# Side-chain changes in a minibinder against an integrase zinc-binding domain-containing protein

The binder covered a mixed surface on an integrase zinc-binding domain-containing protein from Bdelloidea: hydrophobic strands and loops, flanked by helices carrying polar and charged side chains. The starting design was an 80-residue helical minibinder. All structures and outcomes were computed rather than measured, so every statement about binding is a prediction.

Target: MAESDSKIAQQNDAELVYYTELEKYINSLSTKFQEKSVIKQSVYDDIIKCLLSSKNKPVGLFSSKFVSWIKKHFITIKIAGVDIACCVKSKKPICIYETYYNVIREAHITISHGNRDKTIHELNSHYSWISRFAVEIFLKQCVSCQT

Starting design: QREEESEAWRNSPVRPLVYQLAQLLLMIENSPDYDEELVRKAEAVLEQLKRDPDSMSIREAKRRIRELEREQREIARRRQ

Here is the predicted structure of the unmutated complex.
Amino acid sequence: MAESDSKIAQQNDAELVYYTELEKYINSLSTKFQEKSVIKQSVYDDIIKCLLSSKNKPVGLFSSKFVSWIKKHFITIKIAGVDIACCVKSKKPICIYETYYNVIREAHITISHGNRDKTIHELNSHYSWISRFAVEIFLKQCVSCQT
Amino acid sequence: QREEESEAWRNSPVRPLVYQLAQLLLMIENSPDYDEELVRKAEAVLEQLKRDPDSMSIREAKRRIRELEREQREIARRRQ
């Protein structure tokens, strides 16, 4: 249906705008906060690689500070042949930056376009490492929530 | 050999979606309202993307994931 195609095209534009604004916000943060505000796919891969390598000898590409930070915050769980990273405290999976738009959008729709706190609550029931500002930026673009 | 084929998805744009599906599977399996049919559906999509990353577009993969998430939340709602 043409309506279906129009909605899909509209969603793609909204996703592009979302990540454009999110990157602008992240780039405005001090350098030290940028690295720990979100987990991008490349960092996620490094977390998995580090945790799966020898416990005594990580791959030589990682600093001791990075390895220490990883072991403090994350564990791996294998599910359906895939190693995923989870928060060590909550045991909840780490939400990968590149999946933010889809994950946040679906949670927000499920609670019938609830406010920021309700959306964050729904997200935190299933995921860890979704930054508050990532939700706020999404909500600024949600037409239903602007009214 | 065969293990190398199972890792082709790691070099594909579907890589974040494979992780998202695995995460969704974890959530479904840990749900008090565990649904075996939903697990099989999610596993089928995950295995399709792992085995053949080009078998569906990024857009279609995202749609399949959204459907699975909605089904999981619907099952949880019915328990109330």
């Amino acid at each position: 249906m043409a309506e279906s195609d129009s909605k899909i095209a509209q969603q793609n534009d909204a996703e592009l705008v979302y990540y454009t604004e999110l990157e602008k916000y992240i780039n405005s943060l001090s350098t030290k906060f940028q690295e720990k505000s979100v987990i991008k796919q490349s960092v996620y891969d490094d977390i998995i690689k580090c945790l799966l390598s020898s416990k005594n000898k990580p791959v030589g590409l990682f600093s001791s500070k990075f390895v220490s930070w990883i072991k403090k915050h994350f564990i791996t769980i294998k599910i359906a042949g895939v190693d995923i990273a989870c928060c060590v405290k909550s045991k909840k999976p780490i939400c990968i930056y590149e999946t933010y738009y889809n994950v946040i959008r679906e949670a927000h729709i499920t609670i019938s376009h609830g406010n920021r706190d309700k959306t964050i609550h729904e997200l935190n029931s299933h995921y860890s490492w979704i930054s508050r500002f990532a939700v706020e930026i999404f909500l600024k673009q949600c037409v239903s929530c602007q009214t | 050999q065969r293990e190398e084929e199972s890792e082709a998805w790691r070099n594909s744009p579907v890589r974040p979606l494979v992780y998202q599906l695995a995460q969704l599977l974890l959530m479904i399996e840990n749900s008090p309202d565990y649904d075996e049919e939903l697990v099989r559906k999610a596993e089928a999509v995950l295995e399709q993307l792992k085995r053949d990353p080009d078998s569906m577009s990024i857009r279609e993969a995202k749609r399949r994931i959204r459907e699975l998430e909605r089904e999981q939340r619907e099952i949880a709602r019915r328990r109330q």

## R59F/R70N/R73Q

All three changes lay in binder helix 4. Arg59 had packed on target Ile8, while Arg70 and Arg73 formed salt bridges with target Glu106 and Glu122, respectively. Predicted binding was reduced. Phe59 and Asn70 made no steady contact, and Gln73 only grazed the target. Removing positive charge opposite the glutamates probably contributed.

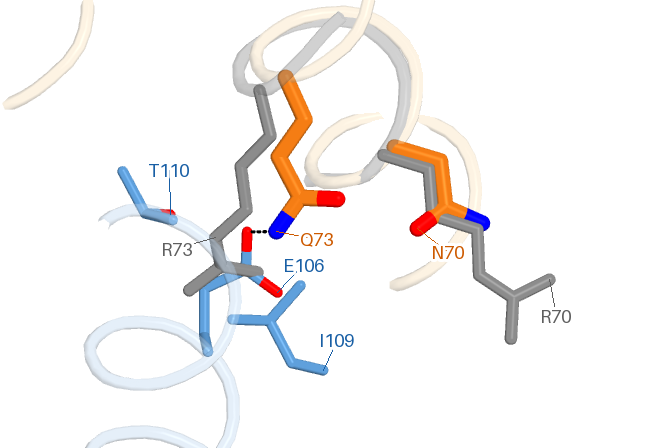
R73Q and R70N near target Glu106, Ile109 and Thr110, with the old binder laid onto the new pose (old side chains gray, new orange, target residues blue). These views use one predicted model apiece and draw its polar contacts as dashes; a bond that most other predictions lack is treated as absent in the text.

## A22I/E69L

Binder Ala22, in helix 2, had rested on target Val82; Glu69, in helix 4, touched target Glu106 and hydrogen-bonded to Tyr127. This design came out behind the start in the prediction. Ile22 reached target Ile79 and Ile84 as well, but Leu69 lacked the hydrogen bond, and binder Gln23 lost its bond to target Tyr44. The added bulk may have displaced neighboring side chains.

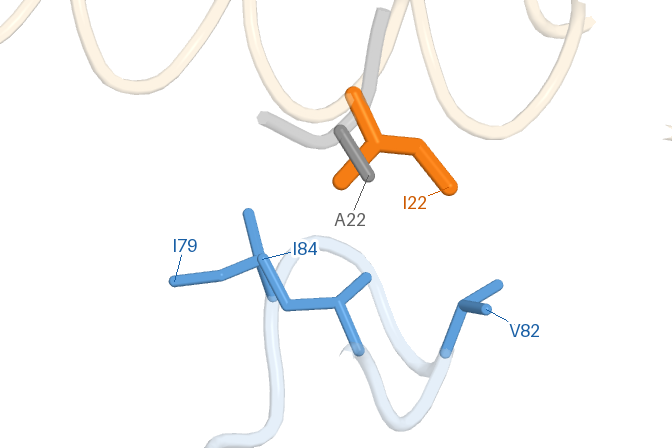
A22I beside target Ile79, Val82 and Ile84.

## M27N/E29L

In binder helix 2, Met27 had lain against target His126 and Tyr127, and Glu29 brushed Ile79. Predicted binding was essentially unchanged. Asn27 hydrogen-bonded to the backbone of target His126, perhaps offsetting the lost Tyr127 packing, while Leu29 had no lasting contact. The starting design was kept.

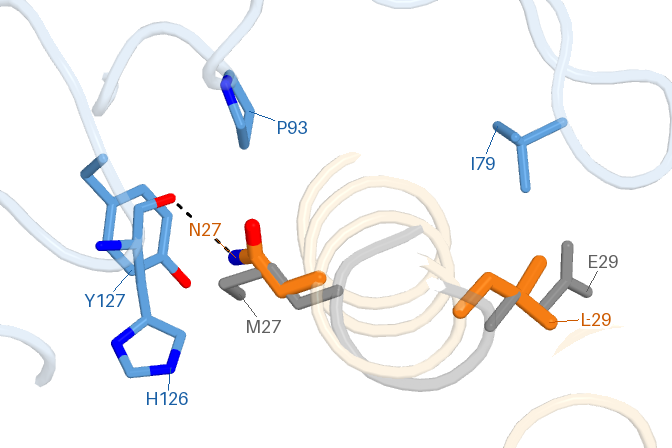
M27N and E29L with target Ile79, Pro93, His126 and Tyr127.

## E29F/L46F/R59K

Binder Glu29 had lightly touched target Ile79, Leu46 in helix 3 had grazed Ala80 and Val82, and Arg59 had met Ile8. By the model, this design was far less likely to bind. Only Phe46 engaged the target steadily, packing on Ala80 and Val82, while binder Lys50 lost its Val82 contact. The ring may have crowded this strand and loop.

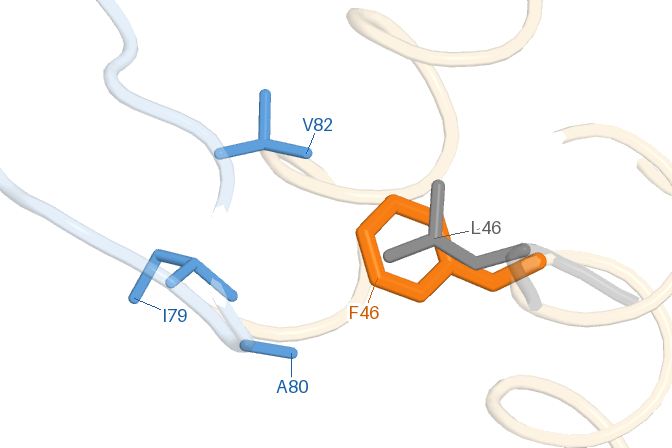
L46F beside target Ile79, Ala80 and Val82.

## Q23E/R66E

Binder Gln23, in helix 2, had packed on target Ile84 and Pro93 and hydrogen-bonded to Tyr44 and the Ile94 backbone. Arg66, in helix 4, touched target Glu106 but sat near the like-charged Arg105. The design came out level with the start in the prediction. Glu23 lost only the backbone bond, and Glu66 merely skimmed target Asn102. Relieved repulsion may have balanced the lost contacts.

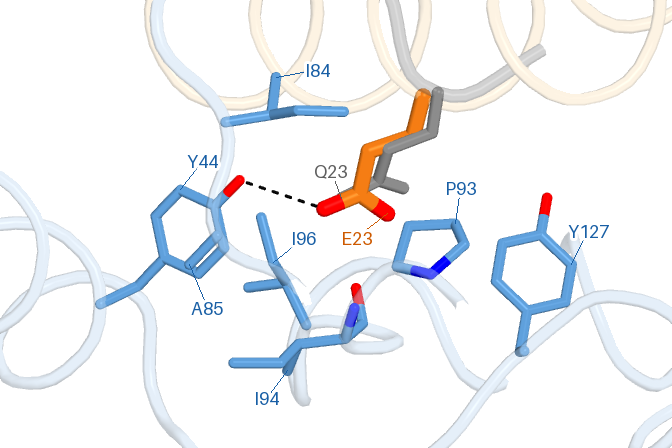
Q23E among target Tyr44, Ile84, Pro93 and Ile94.

## Q23T/L26I

These helix 2 changes replaced the hydrogen-bonding Gln23 and nearby Leu26, which had packed on target Ile84. The result was expected to be a weaker binder. Ile26 added contacts with target Ile77 and Ile79, but Thr23 packed on Pro93 and Tyr127 without either hydrogen bond. Threonine was probably too short to reach glutamine's partners.

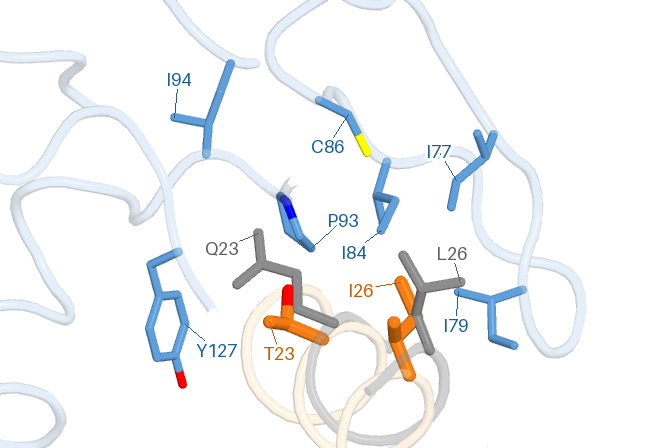
Q23T and L26I near target Ile77, Ile79, Ile84, Pro93 and Tyr127.

## Q20W/A22G/L26D

Along binder helix 2, Gln20 had contacted target Thr99, Ala22 had met Val82, and Leu26 had met Ile84. Predicted binding was sharply reduced, and no reliable pose emerged. Aspartate facing a hydrophobic patch, helix-destabilizing glycine and bulky tryptophan were all plausible causes.

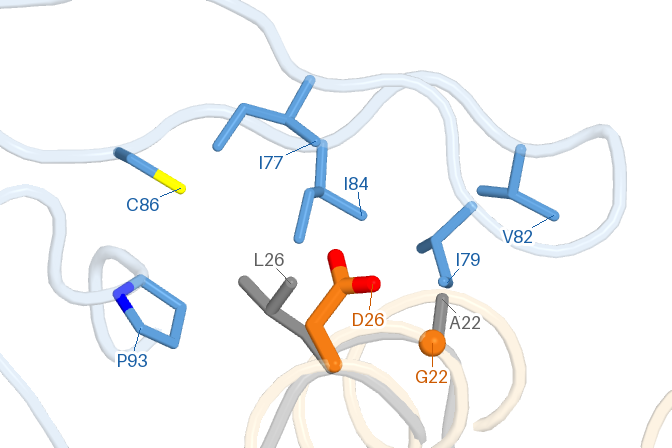
L26D and A22G near target Ile79, Val82 and Ile84, with the variant laid onto the earlier design's pose.

## Q20M/Q23Y/L46F

Binder Gln20 had touched target Thr99, Gln23 had bonded to Tyr44 and Ile94, and Leu46 had grazed Ala80 and Val82. This design fell far behind in the prediction. Met20 added target Val103 and Phe46 packed more closely. Tyr23 bonded to the His126 backbone instead, while binder Met27 and Glu69 lost target Tyr127. The aromatic rings may have disrupted the fit.

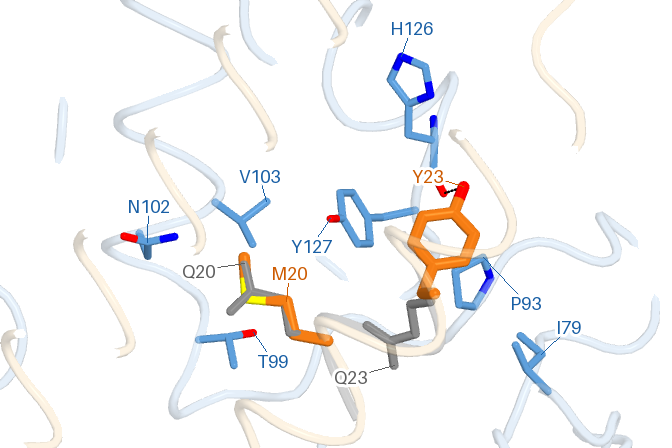
Q23Y and Q20M with target Pro93, Thr99, Val103, His126 and Tyr127.

## Q20N/A22V/K50G

Binder Gln20 and Ala22 had contacted target Thr99 and Val82, respectively. Lys50, in helix 3, had packed on Val82 and hydrogen-bonded to the Ala80 backbone. The model made binding much less likely and gave no dependable pose. Glycine could not supply lysine's side-chain bond, and all three replacements are poorer helix formers, which may have mattered.

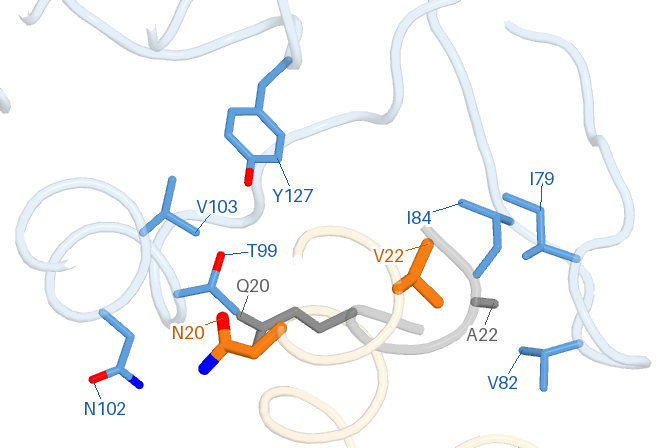
Q20N and A22V near target Val82, Ile84, Thr99 and Val103.

## L46I/A76R

Binder Leu46 had only skimmed target Ala80 and Val82, and Ala76, in helix 4, had no steady contact. Predicted binding was improved, making this the best design so far. Ile46 packed on target Ala80, and Arg76 formed a salt bridge with Glu122 and a hydrogen bond to His126. Binder Arg73 now paired with target Glu106. Better charge matching was a likely reason, although neither change was tested alone.

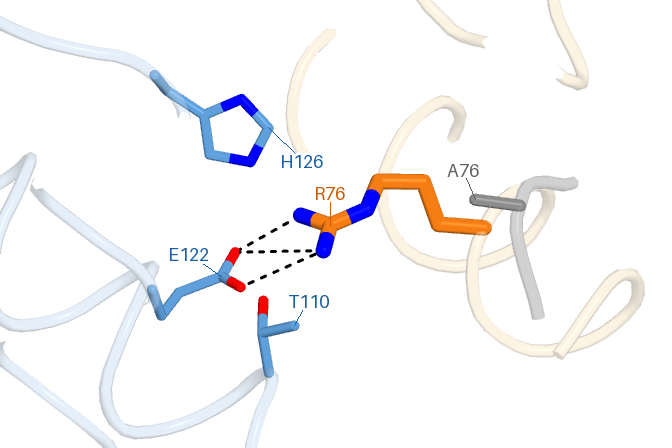
A76R with target Thr110, Glu122 and His126.

## A22V/I46L/R73N

In the new best design, binder Ala22 had packed on target Ile79 and Val82, and Ile46 on Ala80. Arg73 paired with Glu106 and lay against Ile109 and Thr110. The changed design came out behind in the prediction. Val22 added target Ile84, but Leu46 loosened its contact, and Asn73 hydrogen-bonded to Thr110 with no salt bridge. As with Gln73, losing reach and charge probably hurt.

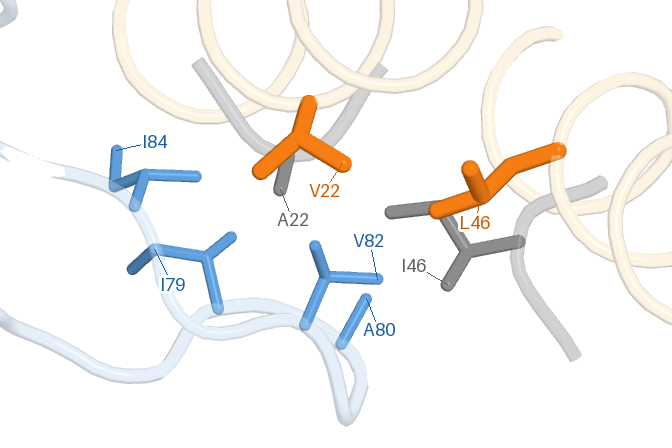
A22V and I46L beside target Ile79, Ala80, Val82 and Ile84.

## P16L/A22R

In binder helix 2, Pro16 had packed on target Gln41, and Ala22 on Ile79 and Val82. A much weaker binder was expected, and its placement was uncertain. A long, charged arginine probably suited the hydrophobic patch poorly, though losing the proline could also have altered the helix.

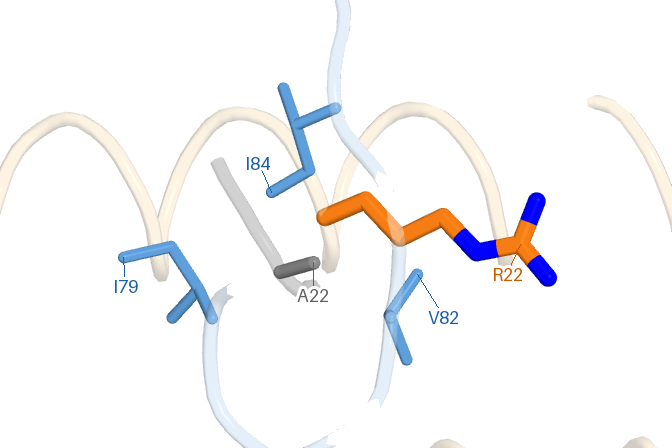
A22R near target Ile79, Val82 and Ile84.

## R15Q/Q20M/Q23E

Binder Arg15, in helix 2, had formed a salt bridge with target Asp45. Gln20 touched Thr99, and Gln23 packed on Ile84 and Pro93 while bonding to the Ile94 backbone. By the model, binding became less likely. Gln15 hydrogen-bonded to target Asp45, Met20 packed more widely, and Glu23 traded its backbone bond for one to Tyr44. Since Q23E had been tolerated alongside R66E, the lost salt bridge or the methionine seemed likelier causes.

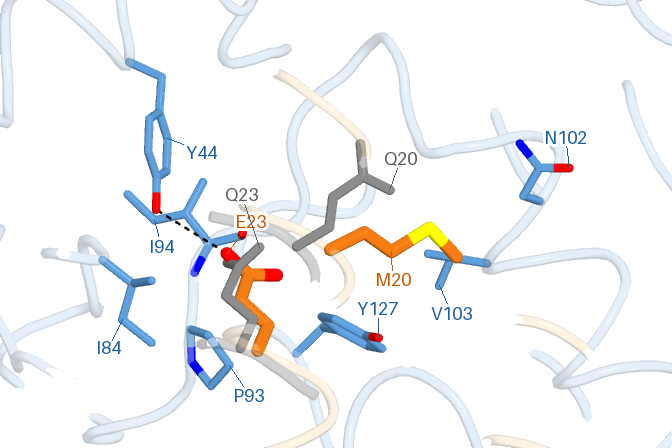
Q23E and Q20M with target Tyr44, Ile84, Pro93, Ile94, Asn102 and Val103.

## E29L/E47Q/E69Q

Binder Glu29 had brushed target Ile79, Glu47 in helix 3 had no steady partner, and Glu69 sat against the like-charged Glu106. This design came out ahead in the prediction and became the best design so far. Leu29 made no steady contact, Gln47 hydrogen-bonded to the target's Ala80 backbone, and Gln69 still packed on Glu106. The new bond and reduced repulsion may both have helped. Leu69 had also removed the charge, in a design that fell behind, so neutrality alone was no guarantee.

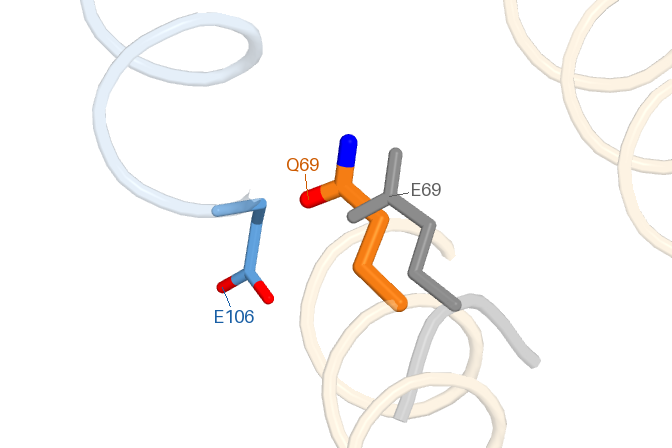
E69Q beside target Glu106.

## R15K/L26F

Binder Arg15 had paired with target Asp45, and Leu26 had packed on Ile79 and Pro93. Predicted binding was reduced relative to the best design so far. Lys15 kept the salt bridge and Phe26 added target Ile77, while binder Gln23 lost Ile84 and Arg76 lost Thr110. These contacts did not clearly explain the decline.

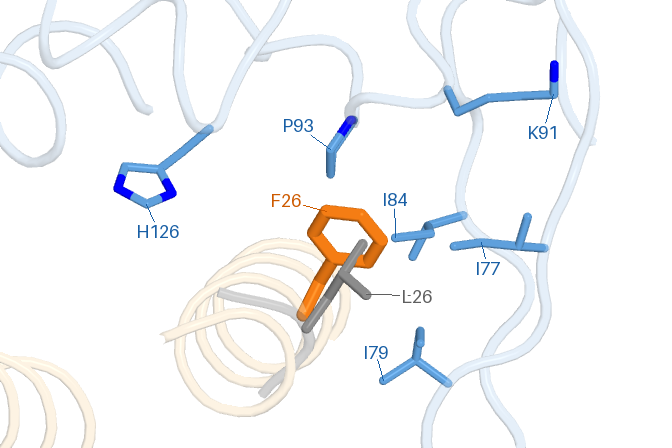
L26F among target Ile77, Ile79, Ile84 and Pro93.

## L26F/K50R

Binder Leu26 had rested on target Ile79 and Pro93, while Lys50 bonded to the Ala80 and Gly81 backbone and packed on Val82. The prediction showed no clear change in binding, and neither change was kept. Phe26 again reached target Ile77, and Arg50 preserved the backbone bonds. Phenylalanine thus seemed tolerable, pointing tentatively to R15K in the previous decline.

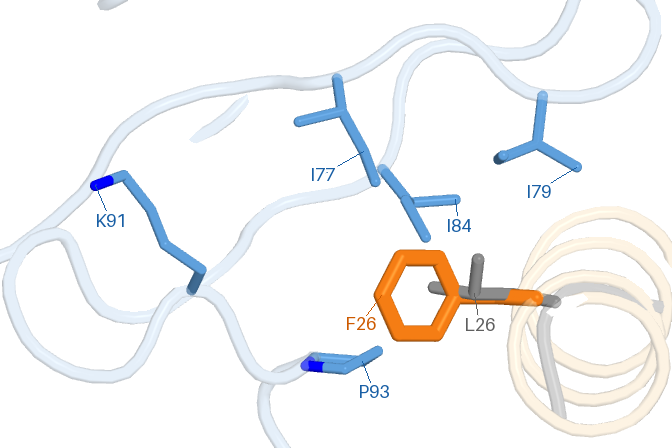
L26F with target Ile77, Ile79, Ile84, Lys91 and Pro93.

## K50R/R59D

Binder Lys50 had gripped the target's Ala80–Val82 segment, whereas Arg59 no longer had a steady contact. This design was about as likely to bind, by the model, as the best design so far. Arg50 again kept the backbone bonds, and Asp59 found no steady partner. Charge reversal was probably tolerated because position 59 now lay outside the interface.

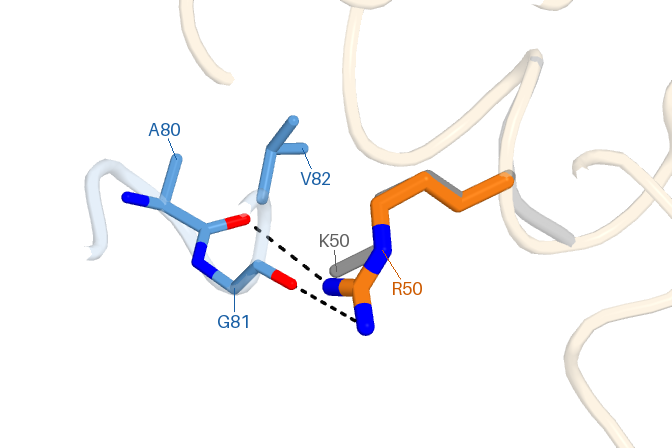
K50R beside target Ala80, Gly81 and Val82.

## The final design and the target's preferences

The best design overall carried E29L/L46I/E47Q/E69Q/A76R. It came out ahead of the start in the prediction, with a confidently modelled interface.

Final design: QREEESEAWRNSPVRPLVYQLAQLLLMILNSPDYDEELVRKAEAVIQQLKRDPDSMSIREAKRRIRELQREQREIRRRRQ

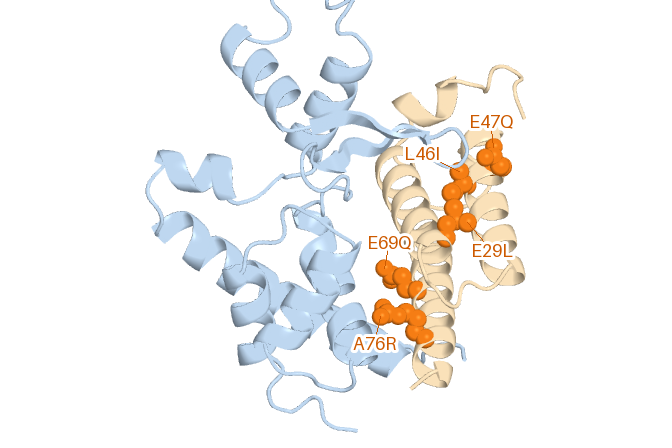
The whole final complex, with the target pale blue, the binder pale orange and side chains differing from the start as orange spheres.

Because changes always came in groups, preferences at single positions remained inferences. Binder helix 2 carried the hydrophobic core of the interface, with Val18, Tyr19, Ala22, Leu25 and Leu26 covering target Tyr44, Ile79, Val82 and Pro93. Here the predictions favored small alanine at 22, leucine or possibly phenylalanine at 26, and glutamine at 20 and 23, the latter bonding to the target's Ile94 backbone.

In helix 3, they favored isoleucine at 46 and hydrogen-bond donors for the target's Ala80–Gly81 loop: glutamine at 47 and lysine or arginine at 50. Opposite target Asp45, Glu106 and Glu122, they favored arginines at binder positions 15, 73 and 76, respectively, with neutral, polar glutamine at 69.

The predictions disfavored designs that replaced Ala22 or Gln20, put charge against the hydrophobic patch, placed aromatic rings at 23 or 46, or stripped the charge from Arg73 or the side chain from Lys50. Extra packing repeatedly failed to improve predicted binding when polar contacts were lost with it.